Researcher: The target is a DUF3303 domain-containing protein from Hyphomicrobiales, possibly just one domain of it.

Target sequence: MMLRTHLDAHDGSEAIKSGALQKAIGAFIEKFKPEAAYYTTDNGLRSGLYVFDMKEPSLSVVIAEPFFDLGCKVTLSPCMTAEDLRAGFEATGL

Starting minibinder: QSRQEVVEIMKRELKALPKEYREQAKEFLRIVSRDDADNYAFPVQAKGDEAALRLMELIGILMYLTPAENREILAALN

Predicted complex (target, then binder):
Amino acid sequence: MMLRTHLDAHDGSEAIKSGALQKAIGAFIEKFKPEAAYYTTDNGLRSGLYVFDMKEPSLSVVIAEPFFDLGCKVTLSPCMTAEDLRAGFEATGL
Amino acid sequence: QSRQEVVEIMKRELKALPKEYREQAKEFLRIVSRDDADNYAFPVQAKGDEAALRLMELIGILMYLTPAENREILAALN
Repeated sequence: MMLRTHLDAHDGSEAIKSGALQKAIGAFIEKFKPEAAYYTTDNGLRSGLYVFDMKEPSLSVVIAEPFFDLGCKVTLSPCMTAEDLRAGFEATGL
Repeated sequence: QSRQEVVEIMKRELKALPKEYREQAKEFLRIVSRDDADNYAFPVQAKGDEAALRLMELIGILMYLTPAENREILAALN
């Protein structure tokens, strides 16, 4: 799975002062232990992108709500590693 | 929690990182300490390492600090 967050500087500043940003990021990383992260900007918004394993679909609520409360735009997307893609081709027998 | 308290926490937590990850944090800080920082993409790989996970957490906070705050933090690591 890939988590992608977008948050503007003003809402980010408020979340730093309240401690909510630190808590949302810390809780996500502690629970899901992402294998990779990418820190970027996107149309003037700060953006974090995290690659992690999500065991069940109900976890999407657990992940998204703390970031929504900060004012983030949140996207969760399936993604494959190179190994996942190779295993998929093996399973097809092509 | 004041912004200056966050800055001091970042200094302490970044100094506690193993050298490899502390140097990666400094690379990120050089980017975001510029007033015109934009259009960057900075990768972190966990490698199954708790220190790399800590680096992810800290960088995720640094990206929301001001360039001046990040300059102060970078200076403290040099």

All structures and binding effects here are computational predictions, with no experimental measurements behind them.

The first design combines F42K, V44Q and A46I. What do the original residues touch, and what happens?

Modeller: The binder's Phe42, Val44 and Ala46 form backbone hydrogen bonds with the target's Tyr39, Ala37 and Glu35, respectively, and the first two pack against Tyr39. Computed binding goes down, so the starting sequence remains the baseline. Lys42 and Gln44 only graze the target, while Ile46 bonds to its Ala37 instead. Polar side chains probably cover the Tyr39 ring poorly and unsettle the strand pairing, though the three effects can't be separated.

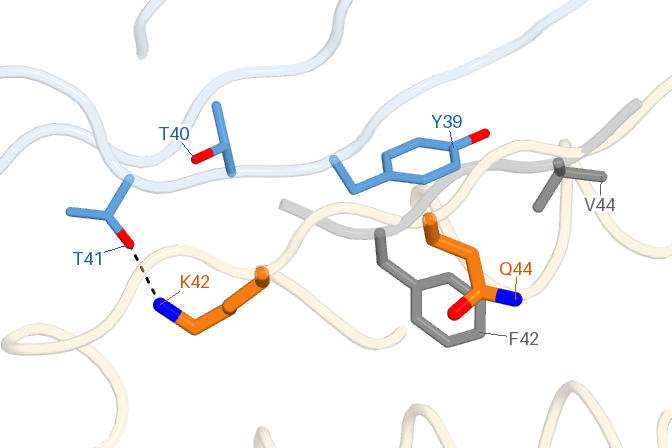
V44Q and F42K near target Tyr39, Thr40 and Thr41, with the old binder laid onto the new pose, old side chains gray, new ones orange and target residues blue. The close-ups each come from a single predicted structure, whose polar contacts are dashed; the description keeps to bonds found in a majority of the models.

Researcher: What about A41S?

Modeller: Ala41, in the binder's strand, only brushes target Tyr39 and Thr40. The mutation is predicted to be neutral and isn't kept. Serine sits just as loosely, apparently finding no partner for its hydroxyl.

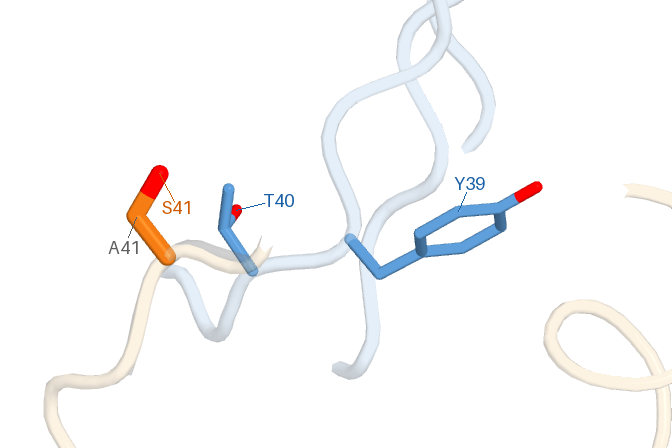
A41S beside target Tyr39 and Thr40.

Researcher: And Q45K with Y64F?

Modeller: The binder's Gln45 lies in a loop skimming target Glu35, Ala36 and Tyr38. Tyr64, in its third helix, packs against target Leu7, Ile16, Leu21 and Arg46. Computed binding hardly changes, and the baseline stays. Lys45 rests on target Ala36, while Phe64 keeps the tyrosine's packing partners and adds Gly12. That suggests the ring matters more than the hydroxyl in this largely hydrophobic patch.

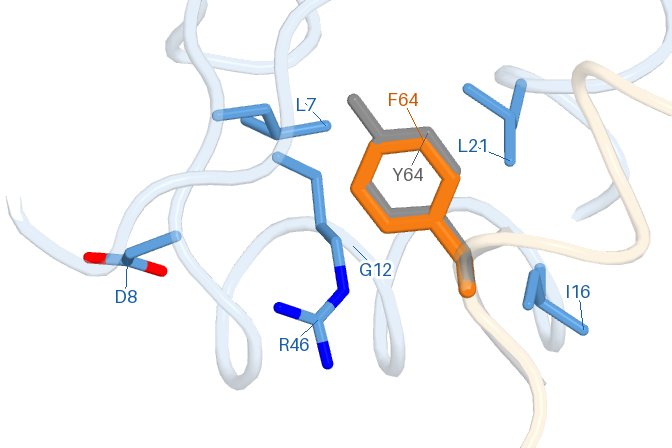
Y64F among target Leu7, Gly12, Ile16, Leu21 and Arg46.

Researcher: What does F28L do?

Modeller: Phe28, in the binder's second helix, makes only glancing contact with target Tyr39. Leucine is predicted to impair binding and is dropped. It has no stable target contact, and the binder's Glu57 loses its packing on target Ile25. The larger ring may support the binder's own core and thereby position the interface.

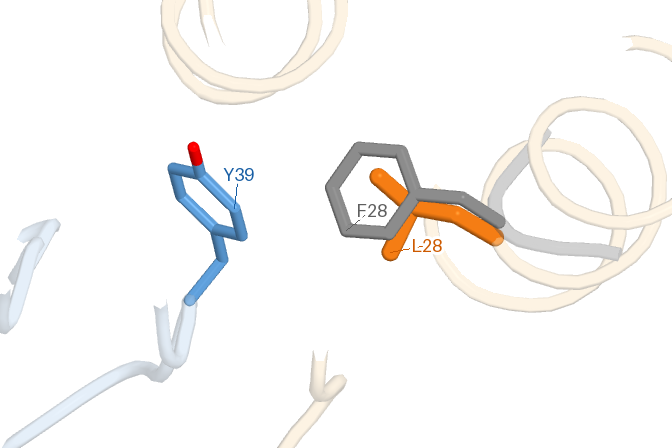
F28L near target Tyr39.

Researcher: How do R3E and E57Y fare together?

Modeller: Arg3, in the binder's first helix, hydrogen-bonds to target Ser13 and packs on Lys17. Glu57, in the third, lies against target Ile25 and Gly26. The pair is favored by the calculation and becomes the baseline. Glu3 keeps the same contacts, Tyr57 extends to target Gln22, and the binder's Ile61 gains target Leu21. An aromatic ring plausibly suits the flat helix surface at Gly26, and an acid may suit Lys17, so either could contribute.

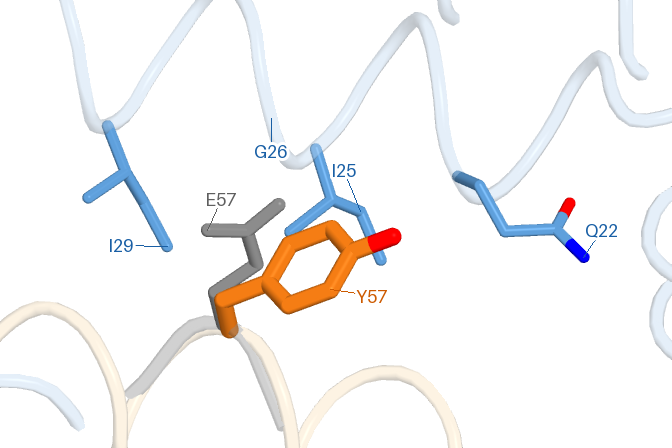
E57Y against target Gln22, Ile25, Gly26 and Ile29.

Researcher: From there, what about E3S, R34P and P43K?

Modeller: The binder's Glu3 contacts target Ser13 and Lys17, its loop residue Arg34 has no lasting contact, and its strand residue Pro43 packs on target Tyr38. Computed binding goes up, and all three are carried forward. Ser3 only grazes Lys17, and Pro34 stays off the interface. Lys43 both packs on and hydrogen-bonds to Tyr38. Removing proline may make the strand more regular, and adding one may stiffen the loop, but neither effect is isolated.

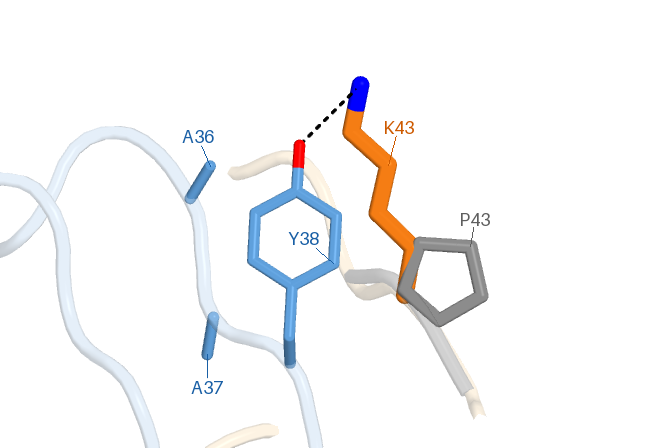
P43K beside target Ala36, Ala37 and Tyr38.

Researcher: What happens with M56I and Y57E?

Modeller: The binder's Met56 packs on target Pro34, Ala36 and Ala37, with a hydrogen bond from its backbone to Tyr39. Tyr57 covers target Gln22, Ile25 and Gly26. This is a predicted loss, so both residues stay. Ile56 keeps that bond and Ala37 but trades Pro34 and Ala36 for target Tyr50, while Glu57 gives up Gln22. Branched isoleucine may fit less well than flexible methionine, and glutamate offers less hydrophobic cover than tyrosine.

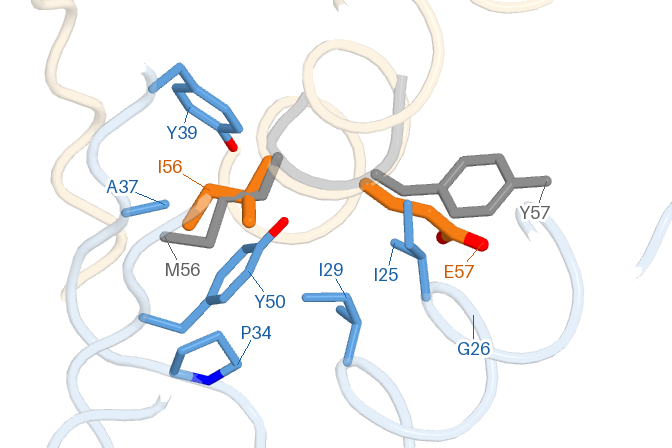
M56I and Y57E near target Ile25, Gly26, Pro34, Ala37, Tyr39 and Tyr50.

Researcher: And A52G alone?

Modeller: Ala52, in the binder's third helix, has no consistent contact with the target. The mutation is predicted to be beneficial and joins the baseline. Gly52 has none either. The binder's Tyr40 gains a backbone hydrogen bond with target Thr41, while its Lys43 loses the bond to target Tyr38, and its Gln45 and Ala46 lose theirs to target Glu35. These shifts don't clearly explain the result.

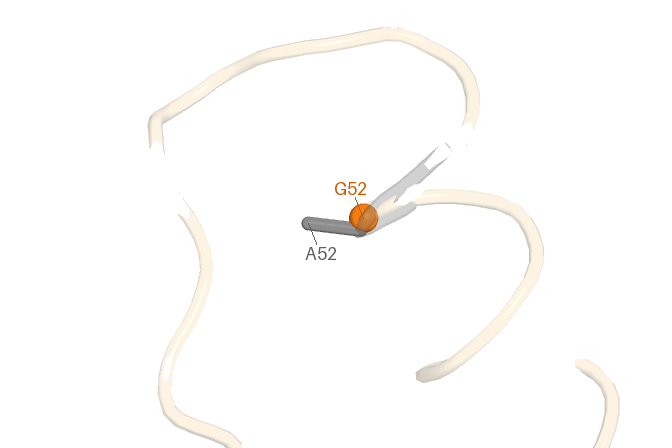
A52G, with no target residue close enough to be drawn.

Researcher: How about L53Q with Y57F?

Modeller: The binder's Leu53 rests on target Ile29 and Lys33, and Tyr57 on target Gln22, Ile25 and Gly26. The combination is disfavored by the calculation and is set aside. Both replacements keep those partners, though the binder's Tyr64 loses target Ile16. A polar amide may be a poor neighbor for Ile29, or the tyrosine hydroxyl may help; the contacts don't settle it.

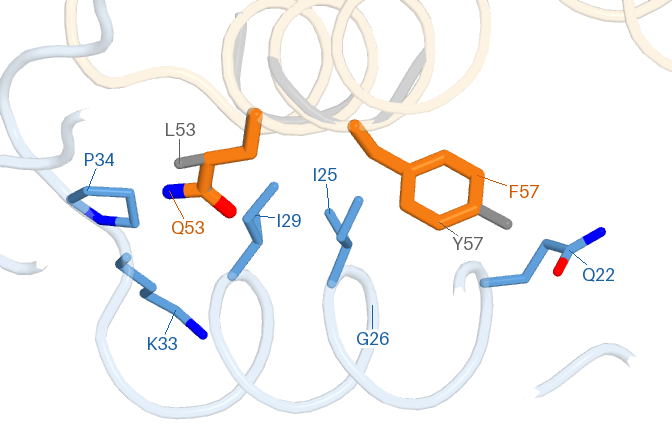
Y57F and L53Q along target Gln22, Ile25, Gly26, Ile29 and Lys33.

Researcher: What comes of Y40F, K43M and M63F?

Modeller: In the binder's strand, Tyr40 lies along target Tyr39, Thr40 and Thr41, and Lys43 against target Tyr38. Met63, in the third helix, packs on target Tyr39, Arg46 and Ser47. Computed binding goes down sharply, and none is kept. Phe40 retains its backbone bonds but packs only on Thr41, Met43 stays on Tyr38, and Phe63 adds target Thr40. A rigid ring at 63 may crowd the target's sheet, although the other mutations could share the cost.

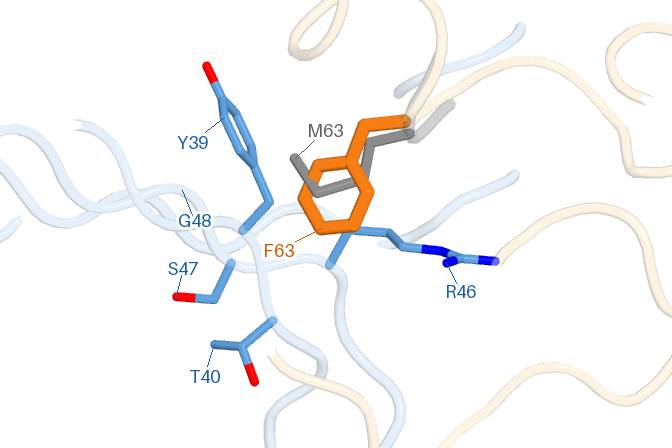
M63F against target Tyr39, Thr40, Arg46, Ser47 and Gly48.

Researcher: What if M56I, Y57G and M63Q come together?

Modeller: All three are in the binder's third helix. Met56 packs on target Ala36 and Ala37, Tyr57 on Gln22, Ile25 and Gly26, and Met63 on Tyr39, Arg46 and Ser47. The result is a large predicted loss, leaving the baseline unchanged. Ile56 contacts target Ile29, Ala37 and Tyr50, but Gly57 and Gln63 hardly touch anything. Two well-packed side chains are gone, and glycine may also weaken the helix.

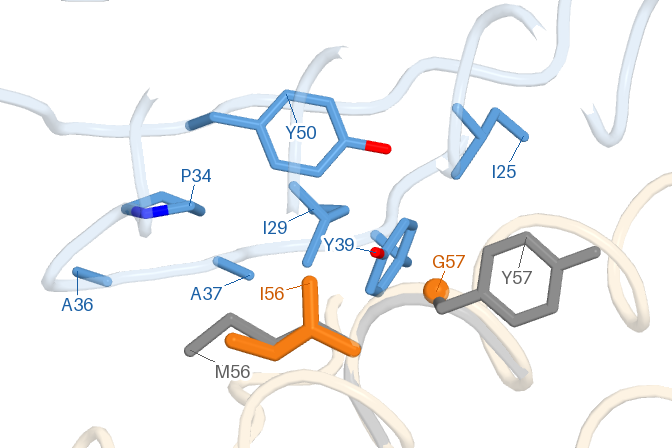
M56I and Y57G near target Ile25, Ile29, Ala36, Ala37, Tyr39 and Tyr50.

Researcher: And A41K, I59Y and Y64I?

Modeller: The binder's Ala41 skims target Tyr39 and Thr40, and Ile59 packs on Tyr39. Tyr64 now covers target Leu7, Gly12, Ile16, Leu21 and Arg46, with hydrogen bonds to Ser13 and the Arg46 backbone. The set is predicted to be deleterious and isn't adopted. Lys41 remains peripheral, and Tyr59 still meets Tyr39. Ile64 keeps the hydrophobic partners but loses Arg46 and both bonds, so its shorter reach is one likely cause.

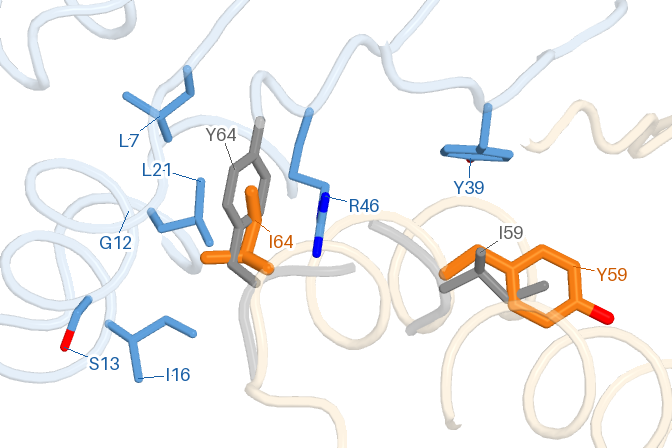
Y64I and I59Y near target Leu7, Ile16, Leu21, Tyr39 and Arg46.

Researcher: What is the prediction for F28D with K43R?

Modeller: The binder's Phe28 grazes target Tyr39, and Lys43 packs on target Tyr38. The pair is strongly disfavored by the calculation, so the baseline holds. Arg43 keeps its partner, while Asp28 makes no stable contact. As with leucine at 28, losing the ring may disturb the binder's core, and a charge there could add to the damage.

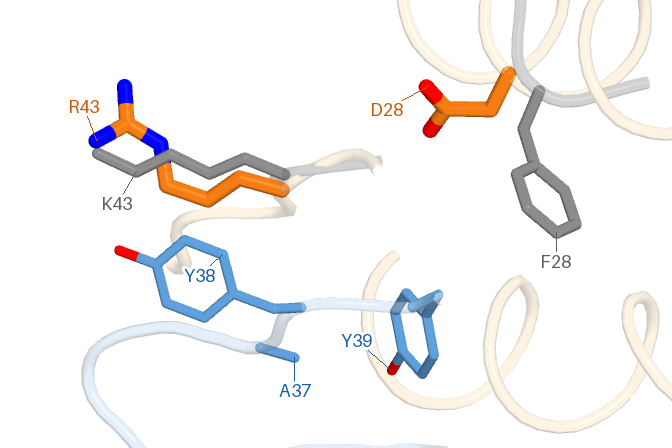
K43R and F28D near target Ala37, Tyr38 and Tyr39.

Researcher: What does Y40W do by itself?

Modeller: The binder's Tyr40 packs along target Tyr39, Thr40 and Thr41, with backbone hydrogen bonds to both threonines. Computed binding stays about level, and tyrosine is retained. Trp40 also reaches target Arg46, but the binder's Tyr64 loses its bond to that residue and its packing on target Ile16. The site seems to accept a bigger ring, with gains and losses perhaps cancelling.

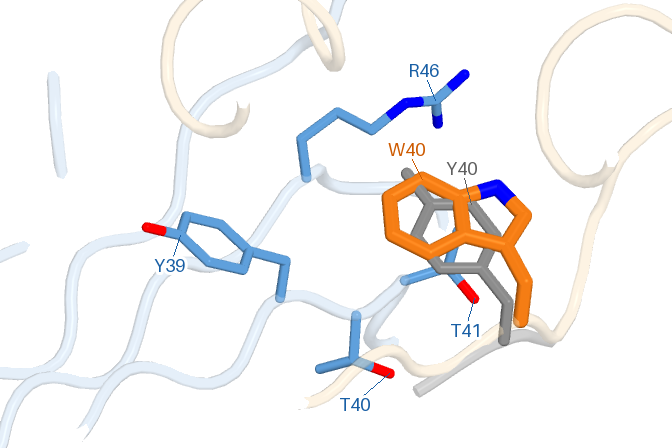
Y40W beside target Tyr39, Thr40, Thr41 and Arg46.

Researcher: How do A41K, M63I and Y64E fare?

Modeller: The binder's Ala41 is at the fringe near target Tyr39 and Thr40. Met63 lies on target Tyr39, Arg46 and Ser47, and Tyr64 spans the Leu7, Ile16 and Leu21 patch and Arg46. These mutations are predicted to impair binding severely and are discarded. Lys41 stays marginal, Ile63 loses Ser47, and Glu64 loses Gly12, Arg46 and the tyrosine's hydrogen bonds. Placing a carboxylate among hydrophobic side chains is probably costly.

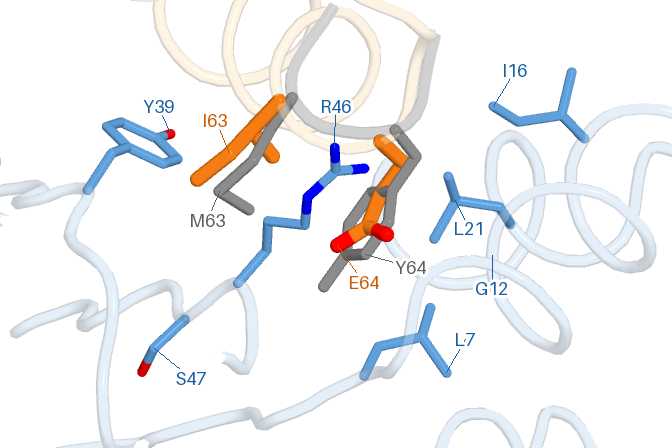
Y64E and M63I near target Leu7, Ile16, Leu21, Tyr39, Arg46 and Ser47.

Researcher: And K43R with Y64P?

Modeller: The binder's Lys43 lies on target Tyr38, while Tyr64 bridges the hydrophobic patch and target Arg46. Computed binding goes down steeply, and neither is kept. Arg43 adds a hydrogen bond to Tyr38, but Pro64 touches only target Gly12, Ile16 and Leu21. Proline likely leaves the patch underfilled and distorts the helix end. Still, both designs containing K43R are large predicted losses, so arginine may contribute.

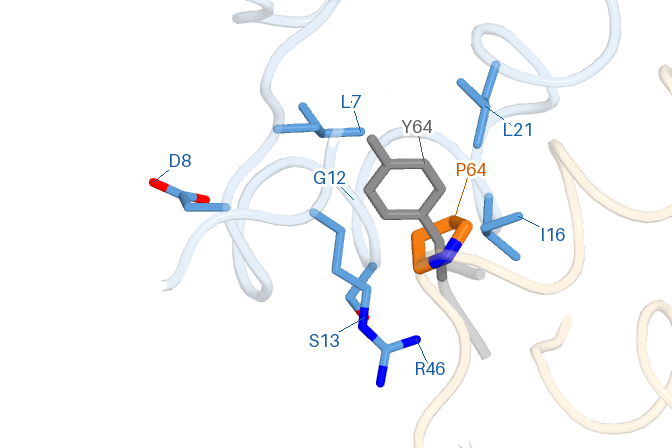
Y64P among target Leu7, Gly12, Ile16, Leu21 and Arg46.

Researcher: What about D38G and Y40F?

Modeller: The binder's loop residue Asp38 hydrogen-bonds to target Thr41, and Tyr40 lies along target Tyr39, Thr40 and Thr41. The pair is predicted to be neutral, and the baseline stands. Gly38 loses the bond, but the binder's Asn39 now packs on Thr41 and bonds to it differently, perhaps compensating. Phe40 packs on the same residues plus target Arg46. Its tolerance here points toward K43M or M63F in the earlier design containing Y40F.

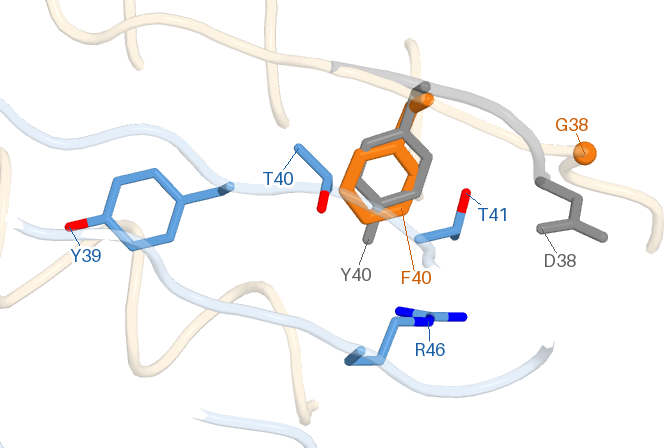
Y40F and D38G beside target Tyr39, Thr40, Thr41 and Arg46.

Researcher: What happens with M56E and I61M?

Modeller: The binder's Met56 packs on target Ala36 and Ala37, and Ile61 on target Ile16, Leu21 and Gln22. The combination is predicted to be strongly deleterious and is left out. Met61 keeps the same partners, whereas Glu56 holds its backbone bond to target Tyr39 but loses Ala36. Burying a charge at this nonpolar spot is the likelier cause, though it isn't isolated.

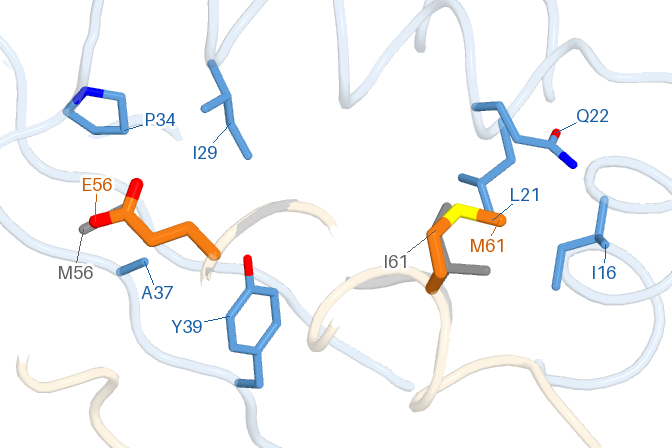
M56E and I61M near target Ile16, Leu21, Gln22, Pro34, Ala37 and Tyr39.

Researcher: Which design is best overall?

Modeller: The baseline reached with A52G, which carries R3S, R34P, P43K, A52G and E57Y relative to the start. It represents a large predicted gain, and its interface is modelled with confidence.

Final sequence: QSSQEVVEIMKRELKALPKEYREQAKEFLRIVSPDDADNYAFKVQAKGDEAGLRLMYLIGILMYLTPAENREILAALN

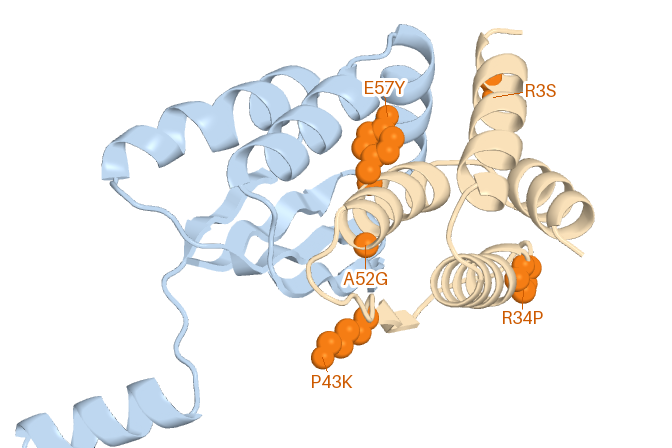
The whole final complex, with the target pale blue, the binder pale orange and side chains that differ from the start as orange spheres.

Researcher: So what does this target want from a binder?

Modeller: The predictions favor a strand paired with the target's sheet, alongside a helix presenting hydrophobic side chains. Binder positions 40, 42 and 44 make backbone bonds to target Thr41, Tyr39 and Ala37. Position 40 accepts several aromatic rings, Phe42 and Val44 are best kept nonpolar, and the best design has lysine at 43 against target Tyr38.

On the helix, the calculations favor Leu53 against target Ile29, Tyr57 over Ile25 and Gly26, and flexible methionines at 56 and 63 against the sheet. Ile59 covers target Tyr39, while Ile61 and an aromatic ring at 64 fill the patch around Ile16 and Leu21. Phe28 is worth keeping despite its minimal contact.

The predictions argue against charges at 28, 56 or 64, branched or bulky replacements for the methionines, and loss of the ring at 57 or 64. Most of these preferences come from combined mutations, so they are firmer as a pattern than for any single residue.